# Designing an antibody Fv against a helix-turn-helix protein

The target is a helix-turn-helix type 11 domain-containing protein from Eubacteriales, possibly a single domain of it.

Target sequence: MLEQIRDILLSHNGKRNPITSAEIARKIGIIEDDTHVQTRALILECAQKYKLPLAASNRGYYLISNQQEYDEYMNNLDSRSAGIEERKKIITINFKGGK

Starting Fv, numbered sequentially along each chain: VH: EVKLEESGGGLVQPGGSMKLSCATSGFTWNDLNVDWVRQSPEKGLEWVAEIEAPLLGGATYYAESVKGRFTISRDDSKRRVYLQMNTLRAEDTGIYYCTGHPWDSDYLAYWGQGTLVTVSA VL: DVVMTQTPLSLPVSLGNQASISCRSSQSLLYSDGNSYLHWYLQKPGQSPKLLIYKASNRFSGVPDRFSGSGSGTDFTLKISRVEAEDLGVYFCSQSLELPITFGSGTKLEIK

Co-folded model of the target and the binder:
Amino acid sequence: MLEQIRDILLSHNGKRNPITSAEIARKIGIIEDDTHVQTRALILECAQKYKLPLAASNRGYYLISNQQEYDEYMNNLDSRSAGIEERKKIITINFKGGK
Amino acid sequence: EVKLEESGGGLVQPGGSMKLSCATSGFTWNDLNVDWVRQSPEKGLEWVAEIEAPLLGGATYYAESVKGRFTISRDDSKRRVYLQMNTLRAEDTGIYYCTGHPWDSDYLAYWGQGTLVTVSA
Amino acid sequence: DVVMTQTPLSLPVSLGNQASISCRSSQSLLYSDGNSYLHWYLQKPGQSPKLLIYKASNRFSGVPDRFSGSGSGTDFTLKISRVEAEDLGVYFCSQSLELPITFGSGTKLEIK
């Protein structure tokens, strides 16, 4: 099953050539609800096992194919991480400030 | 089963404000995009705003006709999406649907039953 | 904004017959992934819209196989091979390639 997912992902190089979790689920024959939780877990496991540079976009998964795509995706992840850290900082200040 | 349920509609005067709420369940919250779509006899179905899934960073987008007046937001702890509508105009009258779709899609997969907003003097 | 034009606006049909609805976009909906980002919705009387077909030809979960979509680029067709009473309502096409998401004006399918 992970080999099937690997072979599918290897045909989707670049941000302009994505594939959705629903399409992967259909290709490998997984029957699940529209959330595709099982399929997404397998995709992540596959990327870890086979060391694939997997990225996610609003049109699906793709393999990062060049430095520009890498920088864009890392910047997106950094922005989300910074937002989480800022929220944690605000919560800490407000809680400790109240005593 | 994915469920979306709108609330907060009603009658409001031009220039007034109103806040719509969308309760969500049955879908992984972190992976859900939510859009507001309105329907009127004059304009048909009209996309209003989107908030992207938290997985994608939660970016917001607005139709030009509502930009600067409407704000879409979310409350992760309550699994609700809101549409704050300010400076309402008669042309904002319609049925407002909360819609949802997976983070990696852009077709509007799930629809609530809608809430009526009437902007009238 | 991408303009979506549906024809016909009203489509009377006898039960059991085929129905065909056309949708044209003001610009190509074809993306670099080979998909056309055109979707079909059905709004039954008194209900909210429901997704039928996504990306031109893919049936959404629970949609009967008598519904089929075809087309690419700018010209799209929804076909219902044997119309049943439950198929009555207003059909909308929609594009999601570019924001704002835009909809056609609808085609009302009704019994002849």
């Amino acid at each position: 099953m992970l080999e099937q997912i690997r072979d599918i992902l290897l045909s989707h190089n670049g941000k302009r050539n994505p594939i959705t979790s629903a399409e992967i689920a259909r290709k490998i024959g997984i029957i699940e609800d529209d959330t595709h939780v099982q399929t997404r877990a397998l995709i992540l496991e596959c990327a870890q096992k086979y060391k694939l540079p997997l990225a996610a976009s609003n049109r699906g998964y793709y393999l990062i194919s060049n430095q520009q795509e890498y920088d864009e995706y890392m910047n997106n992840l950094d922005s989300r991480s910074a937002g989480i850290e800022e929220r944690k900082k605000i919560i800490t200040i407000n809680f400790k400030g109240g005593k | 089963e994915v469920k979306l349920e709108e609330s907060g509609g009603g009658l409001v005067q031009p220039g007034g404000s109103m806040k719509l709420s969308c309760a969500t369940s049955g879908f992984t919250w972190n992976d859900l995009n939510v859009d507001w779509v309105r329907q009127s006899p004059e304009k048909g179905l009209e996309w209003v705003a989107e908030i992207e899934a938290p997985l994608l960073g939660g970016a917001t987008y607005y139709a030009e006709s509502v930009k600067g007046r409407f704000t879409i937001s979310r409350d992760d702890s309550k699994r609700r999406v809101y549409l704050q509508m300010n400076t309402l105009r008669a042309e904002d009258t319609g049925i407002y649907y909360c819609t949802g779709h997976p983070w990696d899609s852009d077709y509007l997969a799930y629809w609530g039953q809608g809430t009526l907003v009437t902007v009238s003097a | 904004d991408v303009v979506m034009t549906q024809t016909p606006l009203s489509l009377p049909v006898s039960l059991g017959n085929q129905a065909s609805i056309s949708c044209r976009s003001s610009q190509s909906l074809l993306y670099s992934d080979g998909n056309s980002y055109l979707h079909w919705y059905l709004q039954k009387p008194g209900q909210s819209p429901k997704l039928l077909i996504y990306k031109a030809s893919n049936r959404f979960s629970g949609v009967p196989d008598r519904f089929s979509g075809s087309g690419s680029g700018t010209d799209f067709t929804l076909k219902i091979s044997r119309v049943e009473a439950e198929d009555l309502g207003v059909y909308f096409c929609s594009q999601s390639l570019e924001l704002p998401i835009t909809f056609g004006s609808g085609t009302k399918l009704e019994i002849k």

Every structure and effect described here comes from computational prediction, and none is measured.

## CDR-L1 and CDR-H3

We begin with VL Tyr31Thr. Binder residues always carry a VH or VL label, and unlabeled ones belong to the target. This CDR-L1 tyrosine rests against two loop arginines, Arg16 and Arg59.

Predicted affinity falls, so the starting Fv remains the incumbent, our best design so far. The variant has no reliable pose to inspect. An aromatic ring offers a broad face to arginine side chains, though, and threonine is probably too small to replace it.

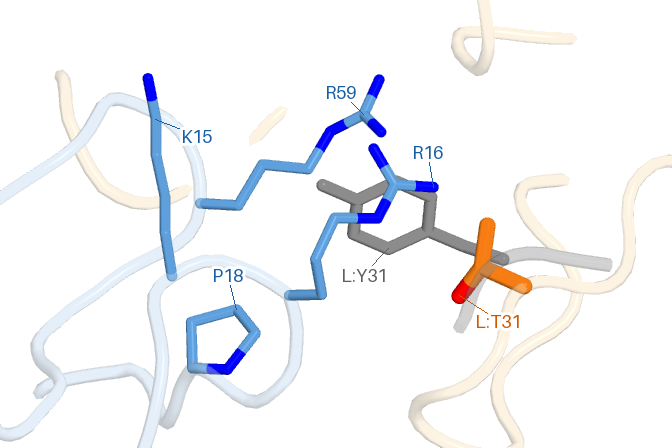
VL Tyr31Thr, laid onto the starting pose near Lys15, Arg16, Pro18 and Arg59, with the old side chain gray, the new one orange and target residues blue. Here and below, any dashes link polar atoms that lie close in one sampled model; the description keeps to bonds found in a majority of the models.

Design 2 combines VH Asp104Glu, VL Ser32Gly and VL Asn35His. The aspartate, in CDR-H3, sits against Thr20 and hydrogen-bonds to the side chain and backbone of Ser21. In CDR-L1, the serine lies against Arg16 and bonds to its side chain and backbone, while the asparagine has no consistent partner.

The combination is computed to be unfavorable, and we keep the incumbent. The model cannot place this variant with confidence. Glycine necessarily gives up the serine's hydroxyl, but with three simultaneous mutations we cannot assign the loss.

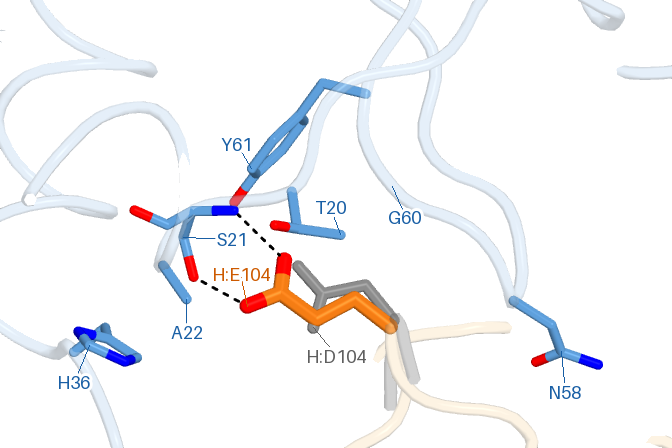
VH Asp104Glu, shown with target Thr20, Ser21, Ala22 and His36.

Design 3 takes the same pair, VL Ser32Gly and VL Asn35His, and joins it to VH Asp106Pro. That CDR-H3 aspartate forms a salt bridge with Arg59.

This design scores above the incumbent and replaces it, so all three mutations carry forward. The new residues make only glancing contacts: the proline with Asn58 and Arg59, the glycine with Arg16, and the histidine with Glu23. Elsewhere, VL Tyr31 gains a hydrogen bond to the Lys15 backbone and VH Leu56 settles against Ala56, while VH Phe27 and VH Tyr110 lose their packing with Thr35 and Asp34, respectively.

Proline may stiffen CDR-H3 in a useful shape, although no mutation here is isolated. Notice that a design can give up a salt bridge and several hydrogen bonds and still improve in prediction.

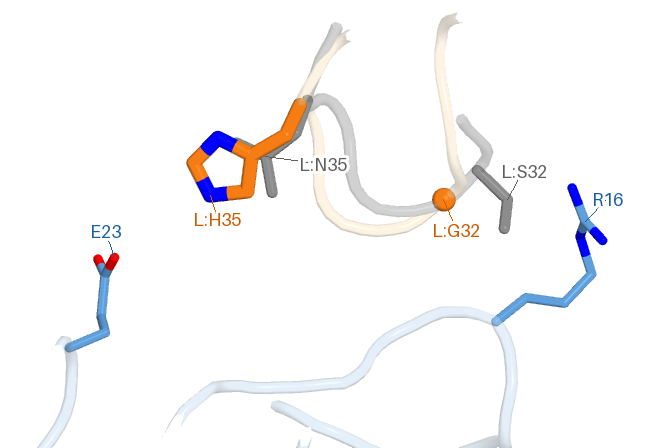
VL Ser32Gly and VL Asn35His, shown with target Arg16 and Glu23.

## The VH loops and CDR-L3

Design 4 pairs VH Leu55Phe with VH Asp104Glu. The leucine, in CDR-H2, uses its backbone to hydrogen-bond with Arg80, on a target helix. The aspartate is the one beside Thr20 and Ser21.

The result is a predicted gain, and both mutations enter the new incumbent. Phenylalanine keeps the Arg80 bond and adds packing against Ala56, on a target strand. Glutamate keeps the Ser21 bonds and now packs against that residue as well as Thr20. Both larger side chains plausibly fill space, and we cannot yet divide the credit. The same glutamate appears in the unfavorable design 2, so a mutation's company matters.

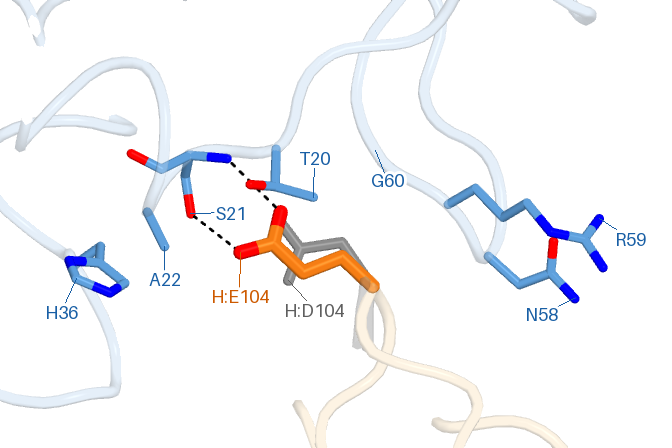
VH Asp104Glu, shown with target Thr20, Ser21, Ala22 and His36.

Design 5 brings VH Thr28Lys, VH Asp31Thr and VL Leu97Lys. In CDR-H1, the threonine grazes Thr35 and the aspartate forms a salt bridge with Arg40. In CDR-L3, the leucine's backbone bonds to Arg59.

Predicted affinity drops sharply, and the incumbent stands. No dependable pose emerges. Removing the acidic partner of Arg40 and putting a lysine near Arg59 could both work against these positive residues, but their effects are not separated.

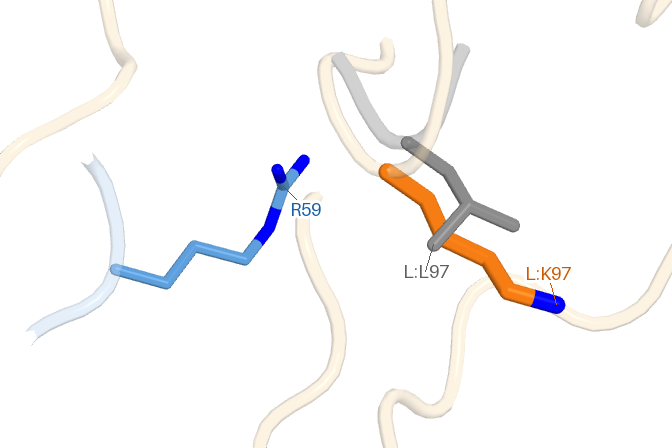
VL Leu97Lys, shown with target Arg59.

Design 6 changes one residue, VH Phe55His. The phenylalanine covers Ala56 and holds the backbone bond to Arg80.

The predicted loss is large, so phenylalanine stays. Histidine only brushes Arg40, Ala56, Tyr61 and Arg80, and both the packing and the hydrogen bond disappear. Leucine and phenylalanine each support that bond, which suggests that this site favors a hydrophobic side chain over a smaller, polar ring.

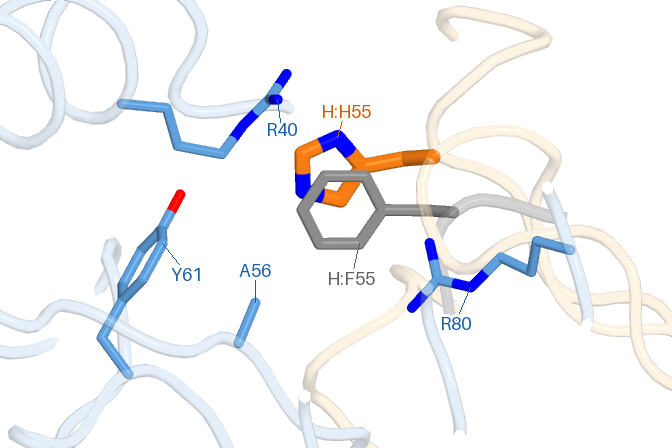
VH Phe55His, shown with target Arg40, Ala56, Tyr61 and Arg80.

Design 7 is VL Leu99Lys, at a CDR-L3 position with no persistent target contact.

Predicted affinity rises, and this design becomes the incumbent. The lysine itself just reaches Asn58, while over in CDR-H3, VH Glu104 gains a hydrogen bond to the Ala22 backbone. The effect may be indirect, through a small adjustment of neighboring loops. The lysine's own contacts do not explain it.

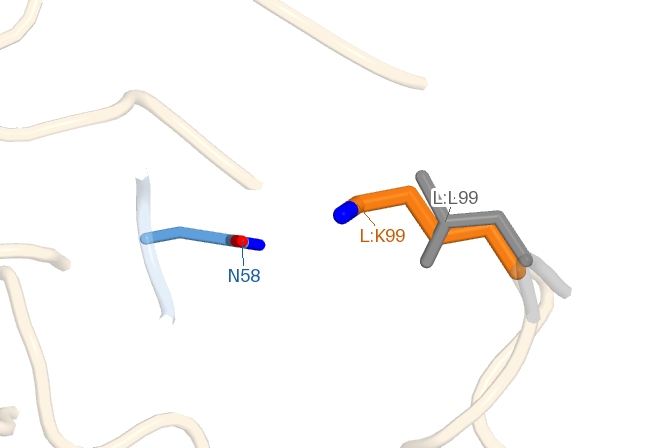
VL Leu99Lys, shown with target Asn58.

Design 8 is the reversion VH Glu104Asp. The glutamate packs against Thr20 and Ser21, bonds to the Ser21 side chain, and also bonds to the backbones of Ser21 and Ala22.

It scores below the incumbent, and we keep glutamate. Aspartate retains the Thr20 contact and the Ser21 bonds, but loses the Ser21 packing and the Ala22 bond. These residues lie at the start of a helix, where exposed backbone NH groups suit a carboxylate. Since the charge is unchanged, glutamate's advantage in this background probably comes from its extra reach.

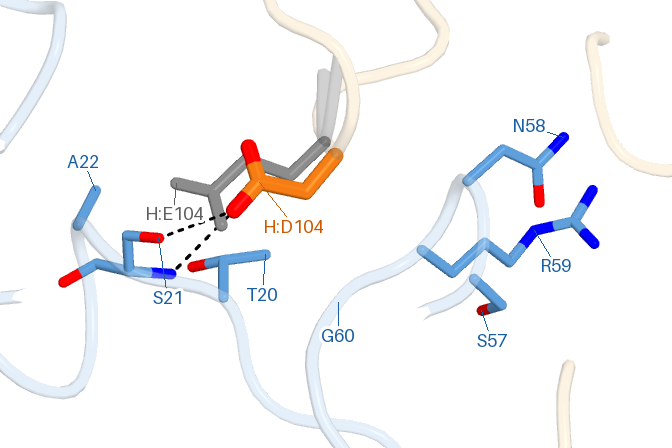
VH Glu104Asp, shown with target Thr20, Ser21 and Ala22.

## Around Arg16 and the Ala56 to Asn58 stretch

Design 9 returns to CDR-L1 with VL Gly32Arg. The glycine lightly touches Arg16 and Asn17.

Predicted affinity is much lower, so the glycine is retained. The variant's placement is uncertain. Serine and glycine, both small and neutral, fit here in earlier poses, whereas arginine may crowd the target loop and repel Arg16.

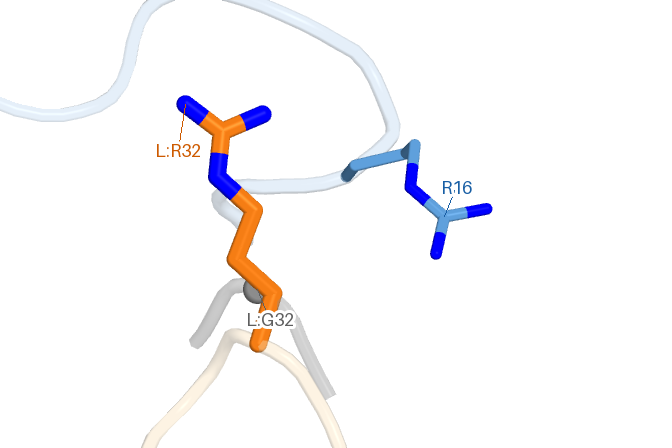
VL Gly32Arg, shown with target Arg16.

Design 10 alters neighbors in CDR-H2, VH Leu56Tyr and VH Gly57Lys. The leucine lies across Ala56, Ser57 and Asn58, and the glycine skims the helix carrying Asn76 and Arg80.

The pair is computed to be strongly unfavorable and is dropped. We have no trustworthy pose for it. Tyrosine may be too bulky for the leucine's place, and lysine brings both size and positive charge toward Arg80. Either could account for the result.

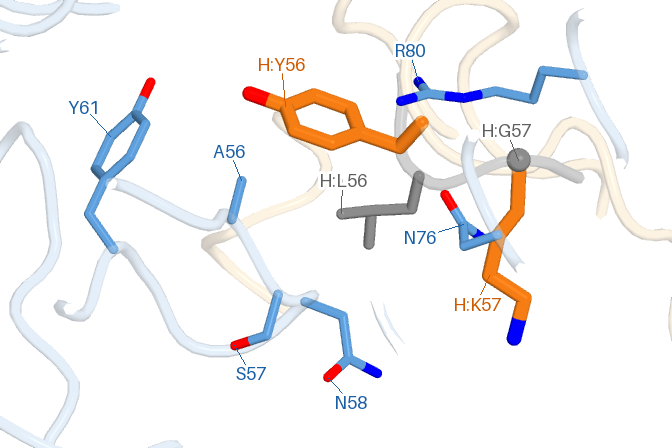
VH Leu56Tyr and VH Gly57Lys, shown with target Ala56, Ser57, Asn58, Asn76 and Arg80.

Design 11 combines VH Leu56Asp with VH Tyr110Val. The leucine again starts from its contact with Ala56 to Asn58, while the CDR-H3 tyrosine has only a marginal contact with Asp34.

This scores far below the incumbent, which stays in place. Again the model settles on no clear binding mode. Aspartate would put a charge where a hydrophobic side chain packs, although the tyrosine may also help shape its own loop. Both designs that replace VH Leu56 fare badly, but each carries another mutation, so the case for leucine is suggestive only.

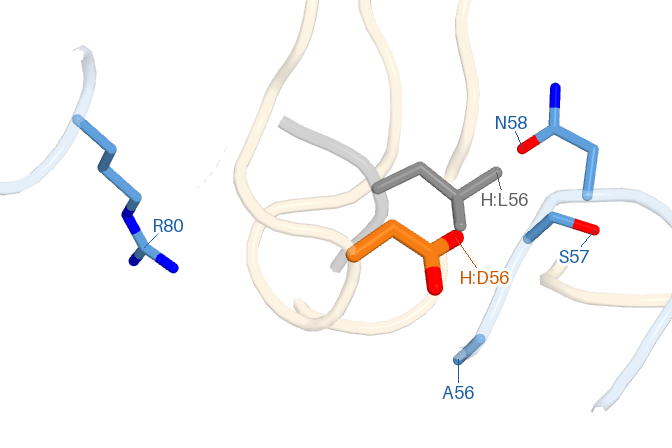
VH Leu56Asp, shown with target Ala56, Ser57, Asn58 and Arg80.

## CDR-L3 and CDR-H3 around Arg59

Design 12 introduces VL Ser36Asn and VL Leu97Glu. The serine, in CDR-L1, makes no regular contact with the target, and the leucine bonds to Arg59 through its backbone.

Predicted affinity is essentially unchanged, and neither mutation is adopted. The asparagine also finds no steady partner. The glutamate keeps the backbone bond and adds a salt bridge with Arg16. An exposed ion pair may do little more than repay the cost of displacing water.

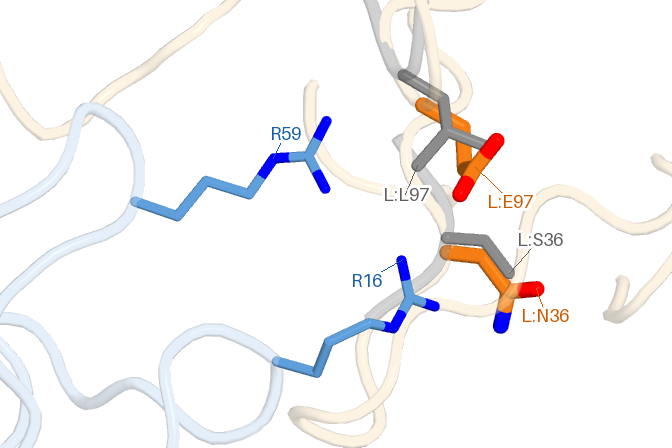
VL Leu97Glu and VL Ser36Asn, shown with target Arg16 and Arg59.

Design 13 makes two CDR-H3 mutations, VH Trp103Phe and VH Pro106Tyr. The tryptophan spreads over Arg40, Ala56, Ser57, Gly60 and Tyr61, while the proline sits lightly beside Asn58 and Arg59.

We see a large predicted loss, and the incumbent holds. Phenylalanine keeps only the packing with Ala56 and Tyr61. Tyrosine now presses against Asn58 and Arg59, but VH Glu104 loses its Ala22 bond. The smaller ring probably underfills the tryptophan's site, and removing the proline may also disturb the loop.

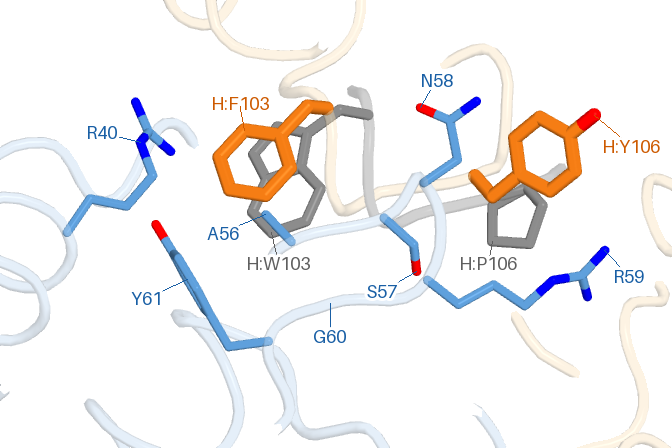
VH Trp103Phe and VH Pro106Tyr, shown with target Arg40, Ala56 through Gly60, and Tyr61.

Design 14 is VL Leu97Glu alone, replacing the leucine whose backbone engages Arg59.

It scores about level with the incumbent, so leucine remains. The backbone bond persists, and this time no salt bridge with Arg16 appears. Similar outcomes with and without that bridge suggest that it adds little, and that this position contributes mainly through its backbone.

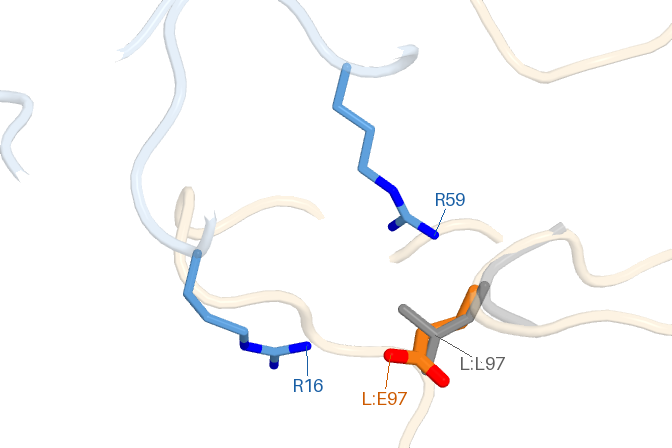
VL Leu97Glu, shown with target Arg16 and Arg59.

Design 15 combines VH Ser105Asn, VH Pro106Ala and VL Leu97Phe. The serine grazes Asn58, the proline grazes Asn58 and Arg59, and the leucine makes its backbone bond to Arg59.

Predicted affinity falls steeply, and none of these mutations is kept. The new residues make much the same contacts as the old, so the local picture does not explain the loss. VH Asp31 gains packing against Arg40, while VH Glu104 again loses its Ala22 bond. As in design 13, the proline is gone, which would fit a role in shaping CDR-H3, though neither design tests it alone.

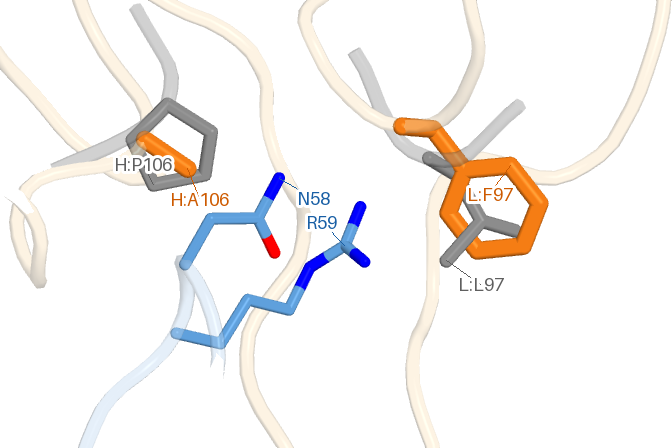
VH Pro106Ala and VL Leu97Phe, shown with target Asn58 and Arg59.

## The whole interface

The best design overall is design 7. It carries VH Leu55Phe, VH Asp104Glu and VH Asp106Pro, together with VL Ser32Gly, VL Asn35His and VL Leu99Lys. Its predicted affinity is much higher than that of the starting Fv, and its modelled interface is moderately confident.

Final Fv: VH: EVKLEESGGGLVQPGGSMKLSCATSGFTWNDLNVDWVRQSPEKGLEWVAEIEAPFLGGATYYAESVKGRFTISRDDSKRRVYLQMNTLRAEDTGIYYCTGHPWESPYLAYWGQGTLVTVSA VL: DVVMTQTPLSLPVSLGNQASISCRSSQSLLYGDGHSYLHWYLQKPGQSPKLLIYKASNRFSGVPDRFSGSGSGTDFTLKISRVEAEDLGVYFCSQSLEKPITFGSGTKLEIK

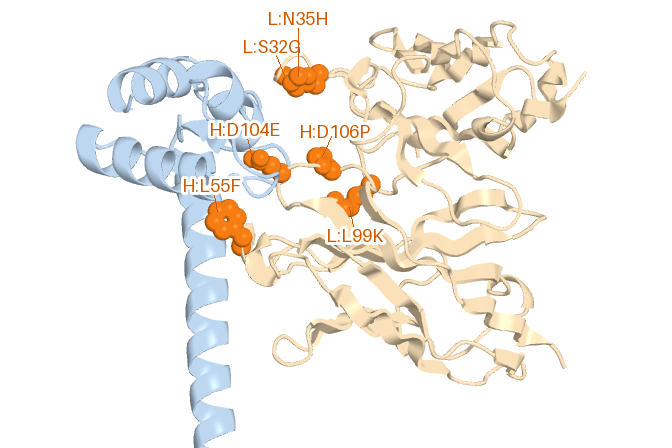
The whole final complex, with the target pale blue, the binder pale orange and the side chains that differ from the start as orange spheres.

So what does this target want? Around Ala56 and Tyr61, the predictions favor hydrophobic coverage from VH Phe55, VH Leu56 and the broad ring of VH Trp103. They favor acidic side chains at VH Glu104, long enough to reach Ser21 and Ala22, and at VH Asp31, opposite Arg40. The support for VH Leu56, VH Trp103 and VH Asp31, like that for a loop-shaping VH Pro106, comes from combined mutations and is less certain.

Along the target loops bearing Arg16 and Arg59, the predictions favor an aromatic VL Tyr31 and a small residue at VL position 32. In the modelled complex, VL Asp33 packs against Pro18 and pairs its backbone with that of Arg16. VL Tyr37 lies against Arg59, which also bonds to the backbones of VL Ser96 and VL Leu97.

The predictions argue against shrinking the contacting aromatic rings, making VH position 55 polar, shortening VH Glu104, or placing a bulky positive residue against Arg16. Positive charge can be favorable at the margin, as VL Lys99 shows, and an extra salt bridge need not bring any predicted gain.